# Side chain by side chain: a minibinder for a DUF1990 protein

Our target was a DUF1990 domain-containing protein from Actinomycetospora.

Target sequence: MRLGAHPDPAGALRTIAGFELNYDPADTEGRGWHHDRVRHLLGDEEPGEPVPDGPFAIACGLVHDYEFAEPKIMHAYFHHDAELVGRNMLLEGRFAILRFPMGVRVDAEVDEVRDRADGTRERTWGWSYRTLEHHLERGRLVYEVIKNLDTGRVEFVMTGVSSRARIPNPIVALGFGVFGRMTQTRFYRLAGRRLARLVAEIYAGAERPVPRRVGPGDVVVAPTD

Starting binder: LEGIKRALNKYKGLYTPQNEAPSKKFLRLVRAAKKAGKLTPEVEKMLLKFAISFAQLVKEDAQ

Every structure and outcome here came from computer prediction, and none was confirmed by experiment.

## 1. Positions 53, 57 and 61

The first mutant changed the binder's third helix: leucine in place of Ser53, tyrosine in place of Leu57 and tryptophan in place of Asp61. According to the prediction, it held the target less well than the template, our name for the best design so far, which here was the start.

Ser53 had hydrogen-bonded to the backbone of target Phe95, Leu57 had rested on target Phe95 and Arg186, and Asp61 had formed salt bridges with target Arg186 and Arg189. The mutant could not be placed reliably. Giving up polar partners for bulk was a plausible cost, though no single mutation could be blamed.

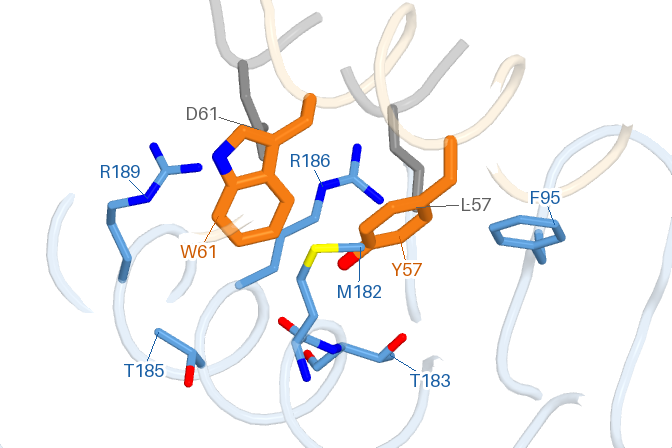
Tyrosine in place of Leu57 and tryptophan in place of Asp61 near target Phe95, Arg186 and Arg189, with old side chains gray, new ones orange and target residues blue. Only one of the repeated predictions is pictured each time, with dashes for its possible hydrogen bonds; the discussion ignores those that don't recur across predictions.

## 2. Positions 25, 50 and 54

Next came glycine in place of Lys25, leucine in place of Phe50 and asparagine in place of Phe54. This variant was predicted to bind the target worse, and the template stayed.

On the second helix, Lys25 had touched target Val178. On the third, Phe50 had nestled among hydrophobic target residues including Phe95, Leu98, Phe100 and Phe179, while Phe54 met target Phe179 and Met182. No dependable arrangement emerged, perhaps because so much nonpolar surface had gone at once.

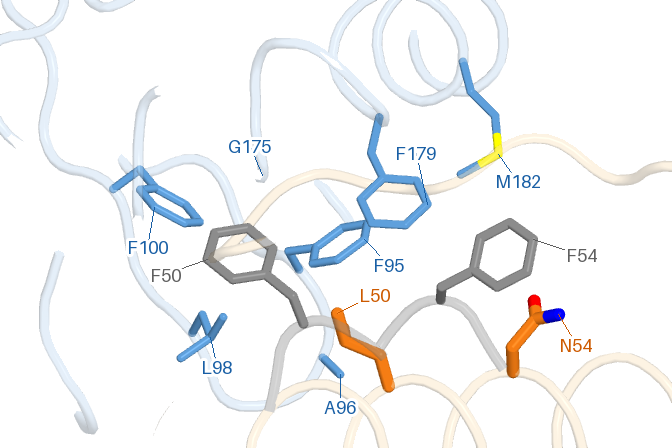
Leucine in place of Phe50 and asparagine in place of Phe54, overlaid on the template's pose beside target Phe95, Phe179 and Met182.

## 3. Position 49

With tryptophan in place of Lys49, on the third helix, predicted binding was on par with that of the template. The lysine had leaned on target Leu98, and the tryptophan leaned on neighboring Ile97 instead. It looked like an even trade along the same target loop, and it was not kept.

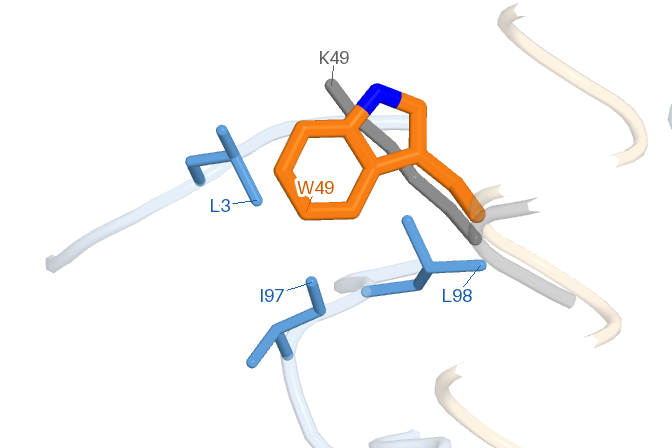
Tryptophan in place of Lys49, beside target Ile97 and Leu98.

## 4. Positions 29 and 49

Now consider lysine in place of Leu29, on the second helix, together with leucine in place of Lys49. Relative to the template, computed affinity was raised, and this mutant became the new template.

The partners did not change: position 29 still met target Leu174, and position 49 still met target Leu98. Leucine may have suited that greasy loop, while lysine's hydrocarbon stem could stand in at 29. The contacts alone did not explain the gain, and neither mutation was tested separately.

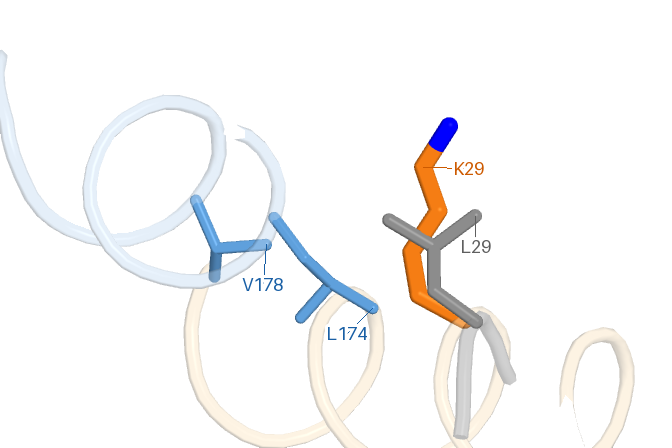
Lysine in place of Leu29, near target Leu174 and Val178.

## 5. Position 26

According to the prediction, glycine in place of Phe26 made the binder far worse at holding the target. From the second helix, the ring had covered Leu174, Val178 and Phe179 on a target helix. Without it, the binder's placement became uncertain. Glycine offers nothing to pack with and tends to loosen helices, so both effects may have contributed. Phe26 stayed.

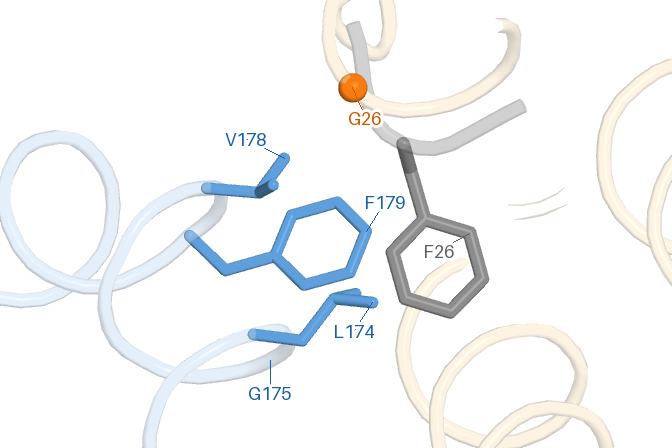
Glycine in place of Phe26, superimposed on the template's pose by target Leu174, Val178 and Phe179.

## 6. Positions 8, 26 and 50

The variant with isoleucine in place of Leu8, glutamate in place of Phe26 and tyrosine in place of Phe50 was predicted to bind far worse, and was set aside.

Leu8, on the first helix, had only grazed target Phe179, whereas both binder phenylalanines had pressed into the hydrophobic surface. Without a trustworthy structure, we could only infer that a charge at 26 or a hydroxyl at 50 was costly to bury there.

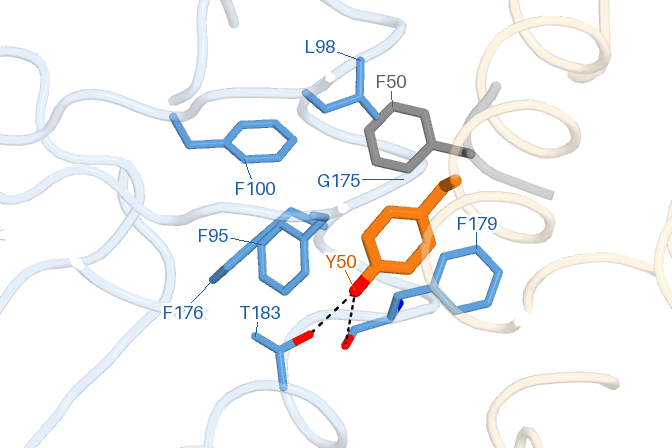
Tyrosine in place of Phe50, with target Phe95, Leu98, Phe100 and Phe179.

## 7. Position 19

With glutamine in place of Asn19, on the second helix, modelled binding was far better than that of the template, and the mutation was carried forward.

Both amides merely brushed target Met182. The new contacts appeared elsewhere: binder Pro22 reached target Val178, binder Phe54 reached target Phe95, and binder Asp61 formed a salt bridge with target Lys72. Glutamine is more comfortable in a helix than asparagine, so it may have helped the whole binding face settle.

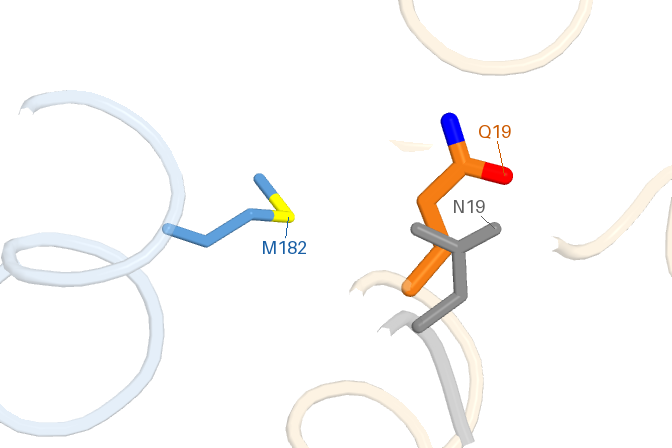
Glutamine in place of Asn19, next to target Met182.

## 8. Positions 19, 26 and 29

Consider arginine in place of Gln19, tyrosine in place of Phe26 and serine in place of Lys29. Predicted affinity was sharply lowered, so the template stood.

Arg19 lay against target Met182 but brought its positive charge close to target Arg189. Tyr26 and Ser29 kept their predecessors' partners, while binder Pro22 lost target Val178. Charge repulsion was one suspect, and new hydroxyls against a nonpolar helix were another; this mutant could not separate them.

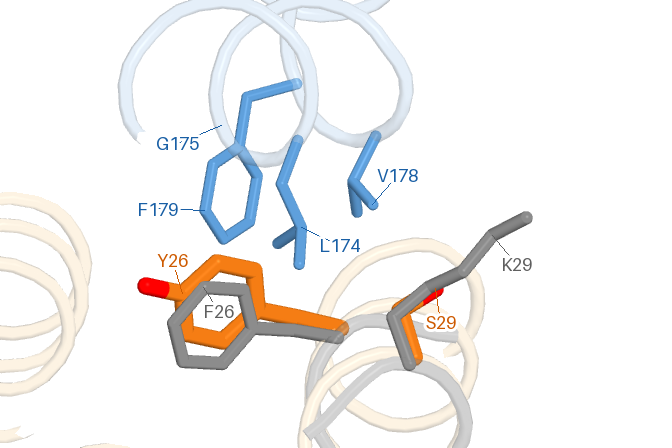
Tyrosine in place of Phe26 and serine in place of Lys29, facing target Leu174, Val178 and Phe179.

## 9. Position 25

According to the prediction, tryptophan in place of Lys25 weakened the binder's hold, and it was not adopted. The ring kept the contact with target Val178 and added target Gly177, but binder Pro22 came away from Val178. A bulky residue may thus have gained a local contact at the expense of the fit a turn away.

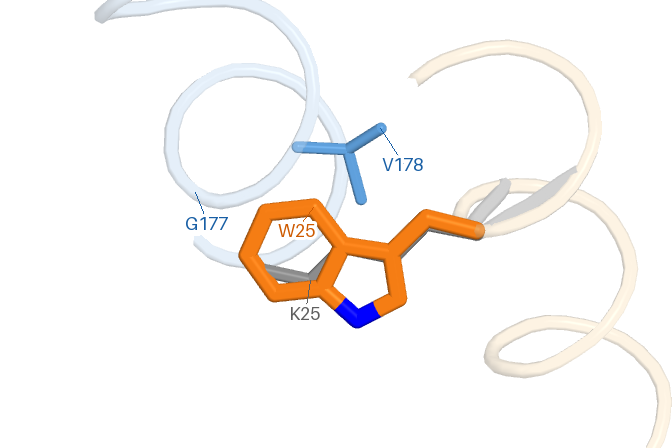
Tryptophan in place of Lys25, alongside target Gly177 and Val178.

## 10. Position 57

The variant with valine in place of Leu57, on the third helix, was predicted to bind better and took over as template. Leucine had touched target Phe95, Met182 and Arg186; valine kept Phe95 and Arg186 and let go of Met182. Notice that the gain came with less contact. Perhaps a side chain branched close to the backbone fitted this spot more easily.

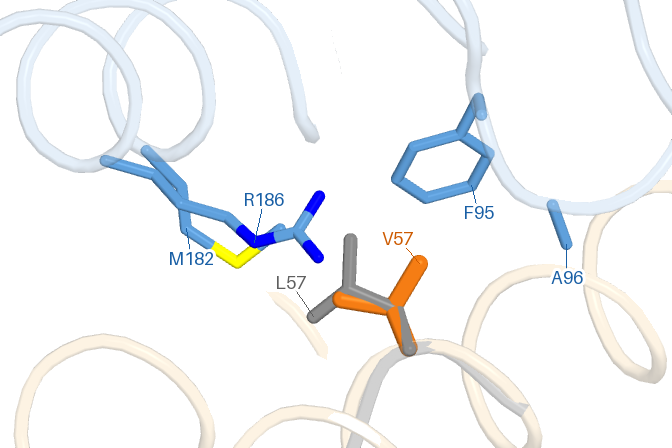
Valine in place of Leu57, near target Phe95, Met182 and Arg186.

## 11. Position 25

With glutamine in place of Lys25, computed binding was about level with that of the template. In that template, the lysine had hydrogen-bonded to the backbone of target Gly177. Glutamine lost this bond but stayed on target Val178, which binder Lys29 now touched too. The bond seemed either dispensable or compensated, and Lys25 remained.

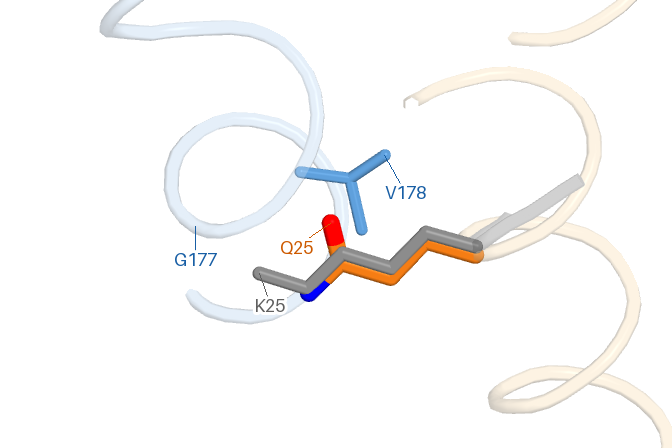
Glutamine in place of Lys25, by target Gly177 and Val178.

## 12. Positions 22, 46 and 57

Take leucine in place of Pro22, glutamine in place of Met46 and isoleucine in place of Val57. Expected affinity rose relative to the template, and all three were carried forward.

Each inherited its target partners. Leu22, on the second helix, lay on Val178, Phe179 and Met182; on the third, Gln46 lay on Met1 and Ile171, and Ile57 on Phe95 and Arg186. Binder Ser53 lost touch with target Leu98. Leucine might have filled its patch more fully than proline, or steadied the helix, but the credit belonged to the set.

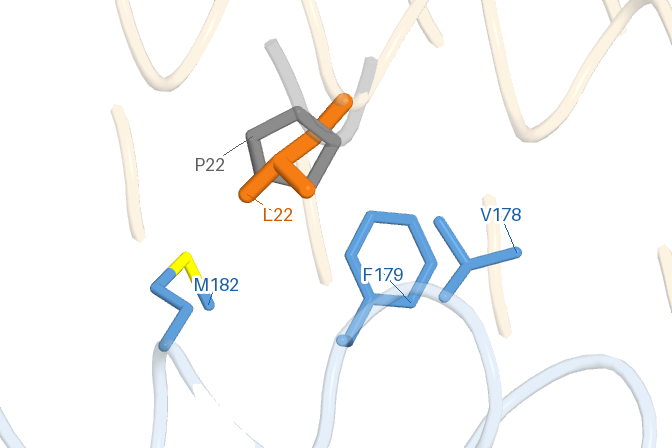
Leucine in place of Pro22, against target Val178, Phe179 and Met182.

## 13. Position 54

According to the prediction, tyrosine in place of Phe54 made the binder no better or worse at holding the target. The ring still met target Phe95, Phe179 and Met182, so the hydroxyl was apparently tolerated. Binder Ser53 regained target Leu98, and binder Asp61 paired with target Lys72, without evident benefit. The template kept Phe54.

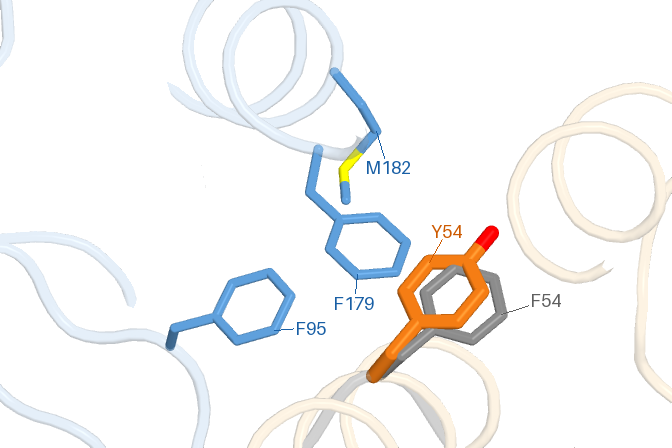
Tyrosine in place of Phe54, among target Phe95, Phe179 and Met182.

## 14. Position 56

The variant with leucine in place of Gln56, on the third helix, was predicted to bind about as well, and was not retained. Either side chain rested on target Ala96, and binder Glu60 picked up a contact with target Lys72. A small loop alanine probably offered leucine little extra surface to bury.

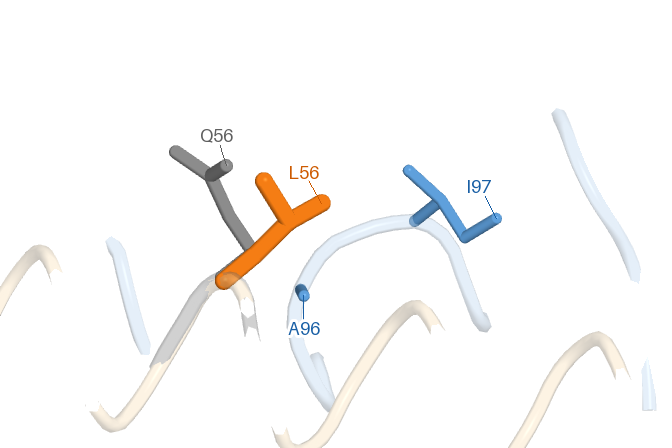
Leucine in place of Gln56, beside target Ala96 and Ile97.

## 15. Positions 12, 22 and 57

With glutamate in place of Lys12, alanine in place of Leu22 and valine in place of Ile57, modelled binding was worse than that of the template, which stayed unchanged.

Position 12, in a loop, had no lasting contact either way, and Val57 kept target Phe95 and Arg186. Ala22 held target Phe179 but no longer reached Val178 or Met182. Elsewhere, binder Gln18 met target Met182, binder Lys25 hydrogen-bonded to the backbone of target Gly177, and binder Ser53 replaced Leu49 against target Leu98. Lost packing at 22 was a reasonable explanation, though it was not isolated.

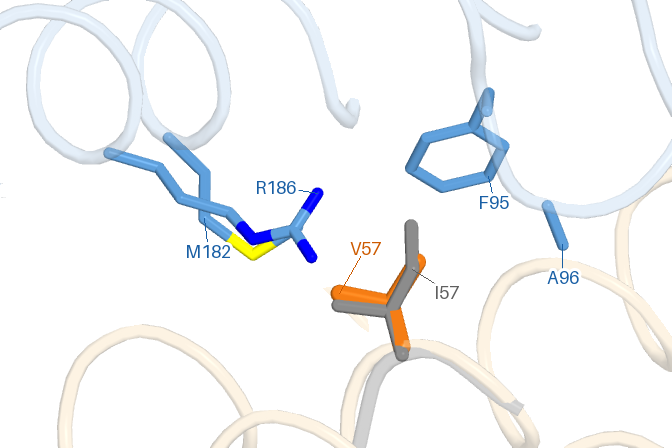
Valine in place of Ile57, with target Phe95, Met182 and Arg186.

## 16. Position 50

Consider lysine in place of Phe50. Predicted affinity fell far below the template's, and the mutation was dropped.

The ring had touched target Met1, the strand residues Phe95, Leu98 and Phe100, and the helix residues Ile171, Val172, Gly175 and Phe179. Lysine kept only Gly175, and a new contact between binder Ile57 and target Met182 did not make up for it. A flexible, charged chain presumably could neither fill this pocket nor shed its water cheaply.

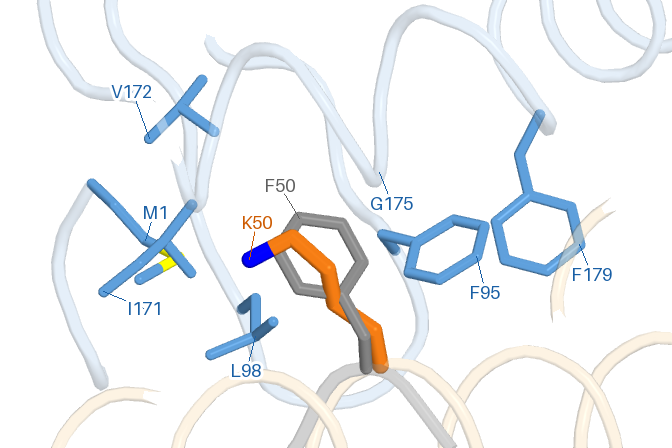
Lysine in place of Phe50, amid target Phe95, Leu98, Ile171, Gly175 and Phe179.

## 17. Position 54

According to the prediction, proline in place of Phe54 left the binder far worse at holding the target, so the template stood. The ring had spanned target Phe95, Phe179 and Met182, and the mutant had no convincing placement. Unlike tyrosine, proline removed the aromatic surface, and it probably also distorted the third helix, since it lacks a backbone amide hydrogen.

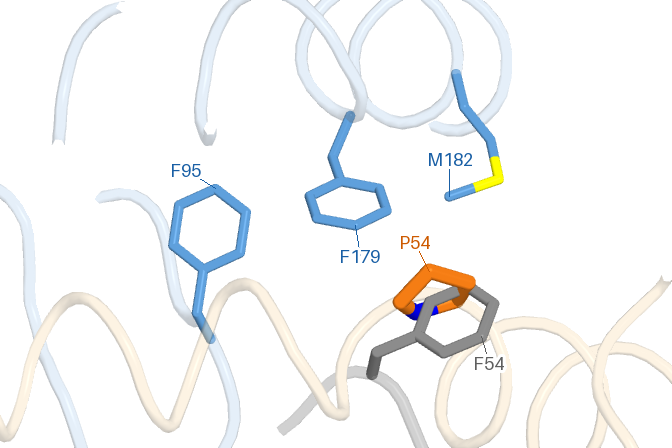
Proline in place of Phe54, near target Phe95, Phe179 and Met182.

## What this target wanted

The top-ranked design was mutant 12: LEGIKRALNKYKGLYTPQQEALSKKFLRKVRAAKKAGKLTPEVEKQLLLFAISFAQIVKEDAQ

It differed from the start at Gln19, Leu22, Lys29, Gln46, Leu49 and Ile57. Its predicted binding was far better, and its interface was modelled with confidence.

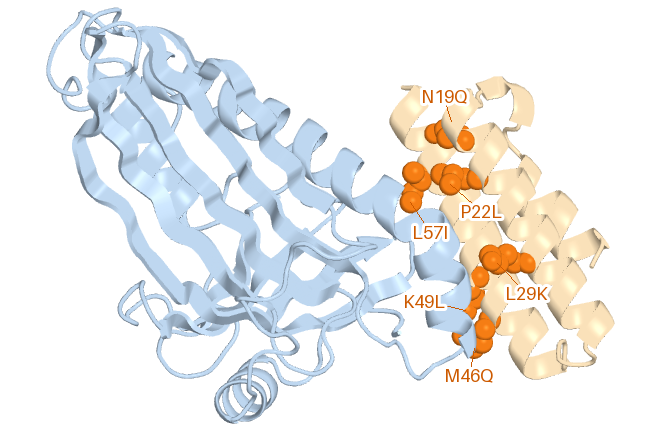
The whole final complex, with the target pale blue, the binder pale orange and side chains that differ from the start as orange spheres.

So what should we take away? The predictions favored an aromatic core on the binder: Phe50 in the pocket between the target's strands and helix, Phe26 along that helix, and phenylalanine or tyrosine at 54. Around it they favored glutamine at 19, valine or isoleucine at 57, and leucines at 22 and 49, although those leucines and the isoleucine arrived only alongside other mutations. The best design also kept Ser53 bonded to the backbone of target Phe95, Glu60 paired with target Arg186, and Asp61 with target Arg186 and Arg189. Position 25 accepted lysine or glutamine, and 56 glutamine or leucine.

The predictions disfavored stripping the ring from 26, putting a charge at 50, proline at 54 and tryptophan at 25. More tentatively, from combined mutations, they argued against a positive charge near target Arg189 and against trading the binder's polar contacts for hydrophobic bulk.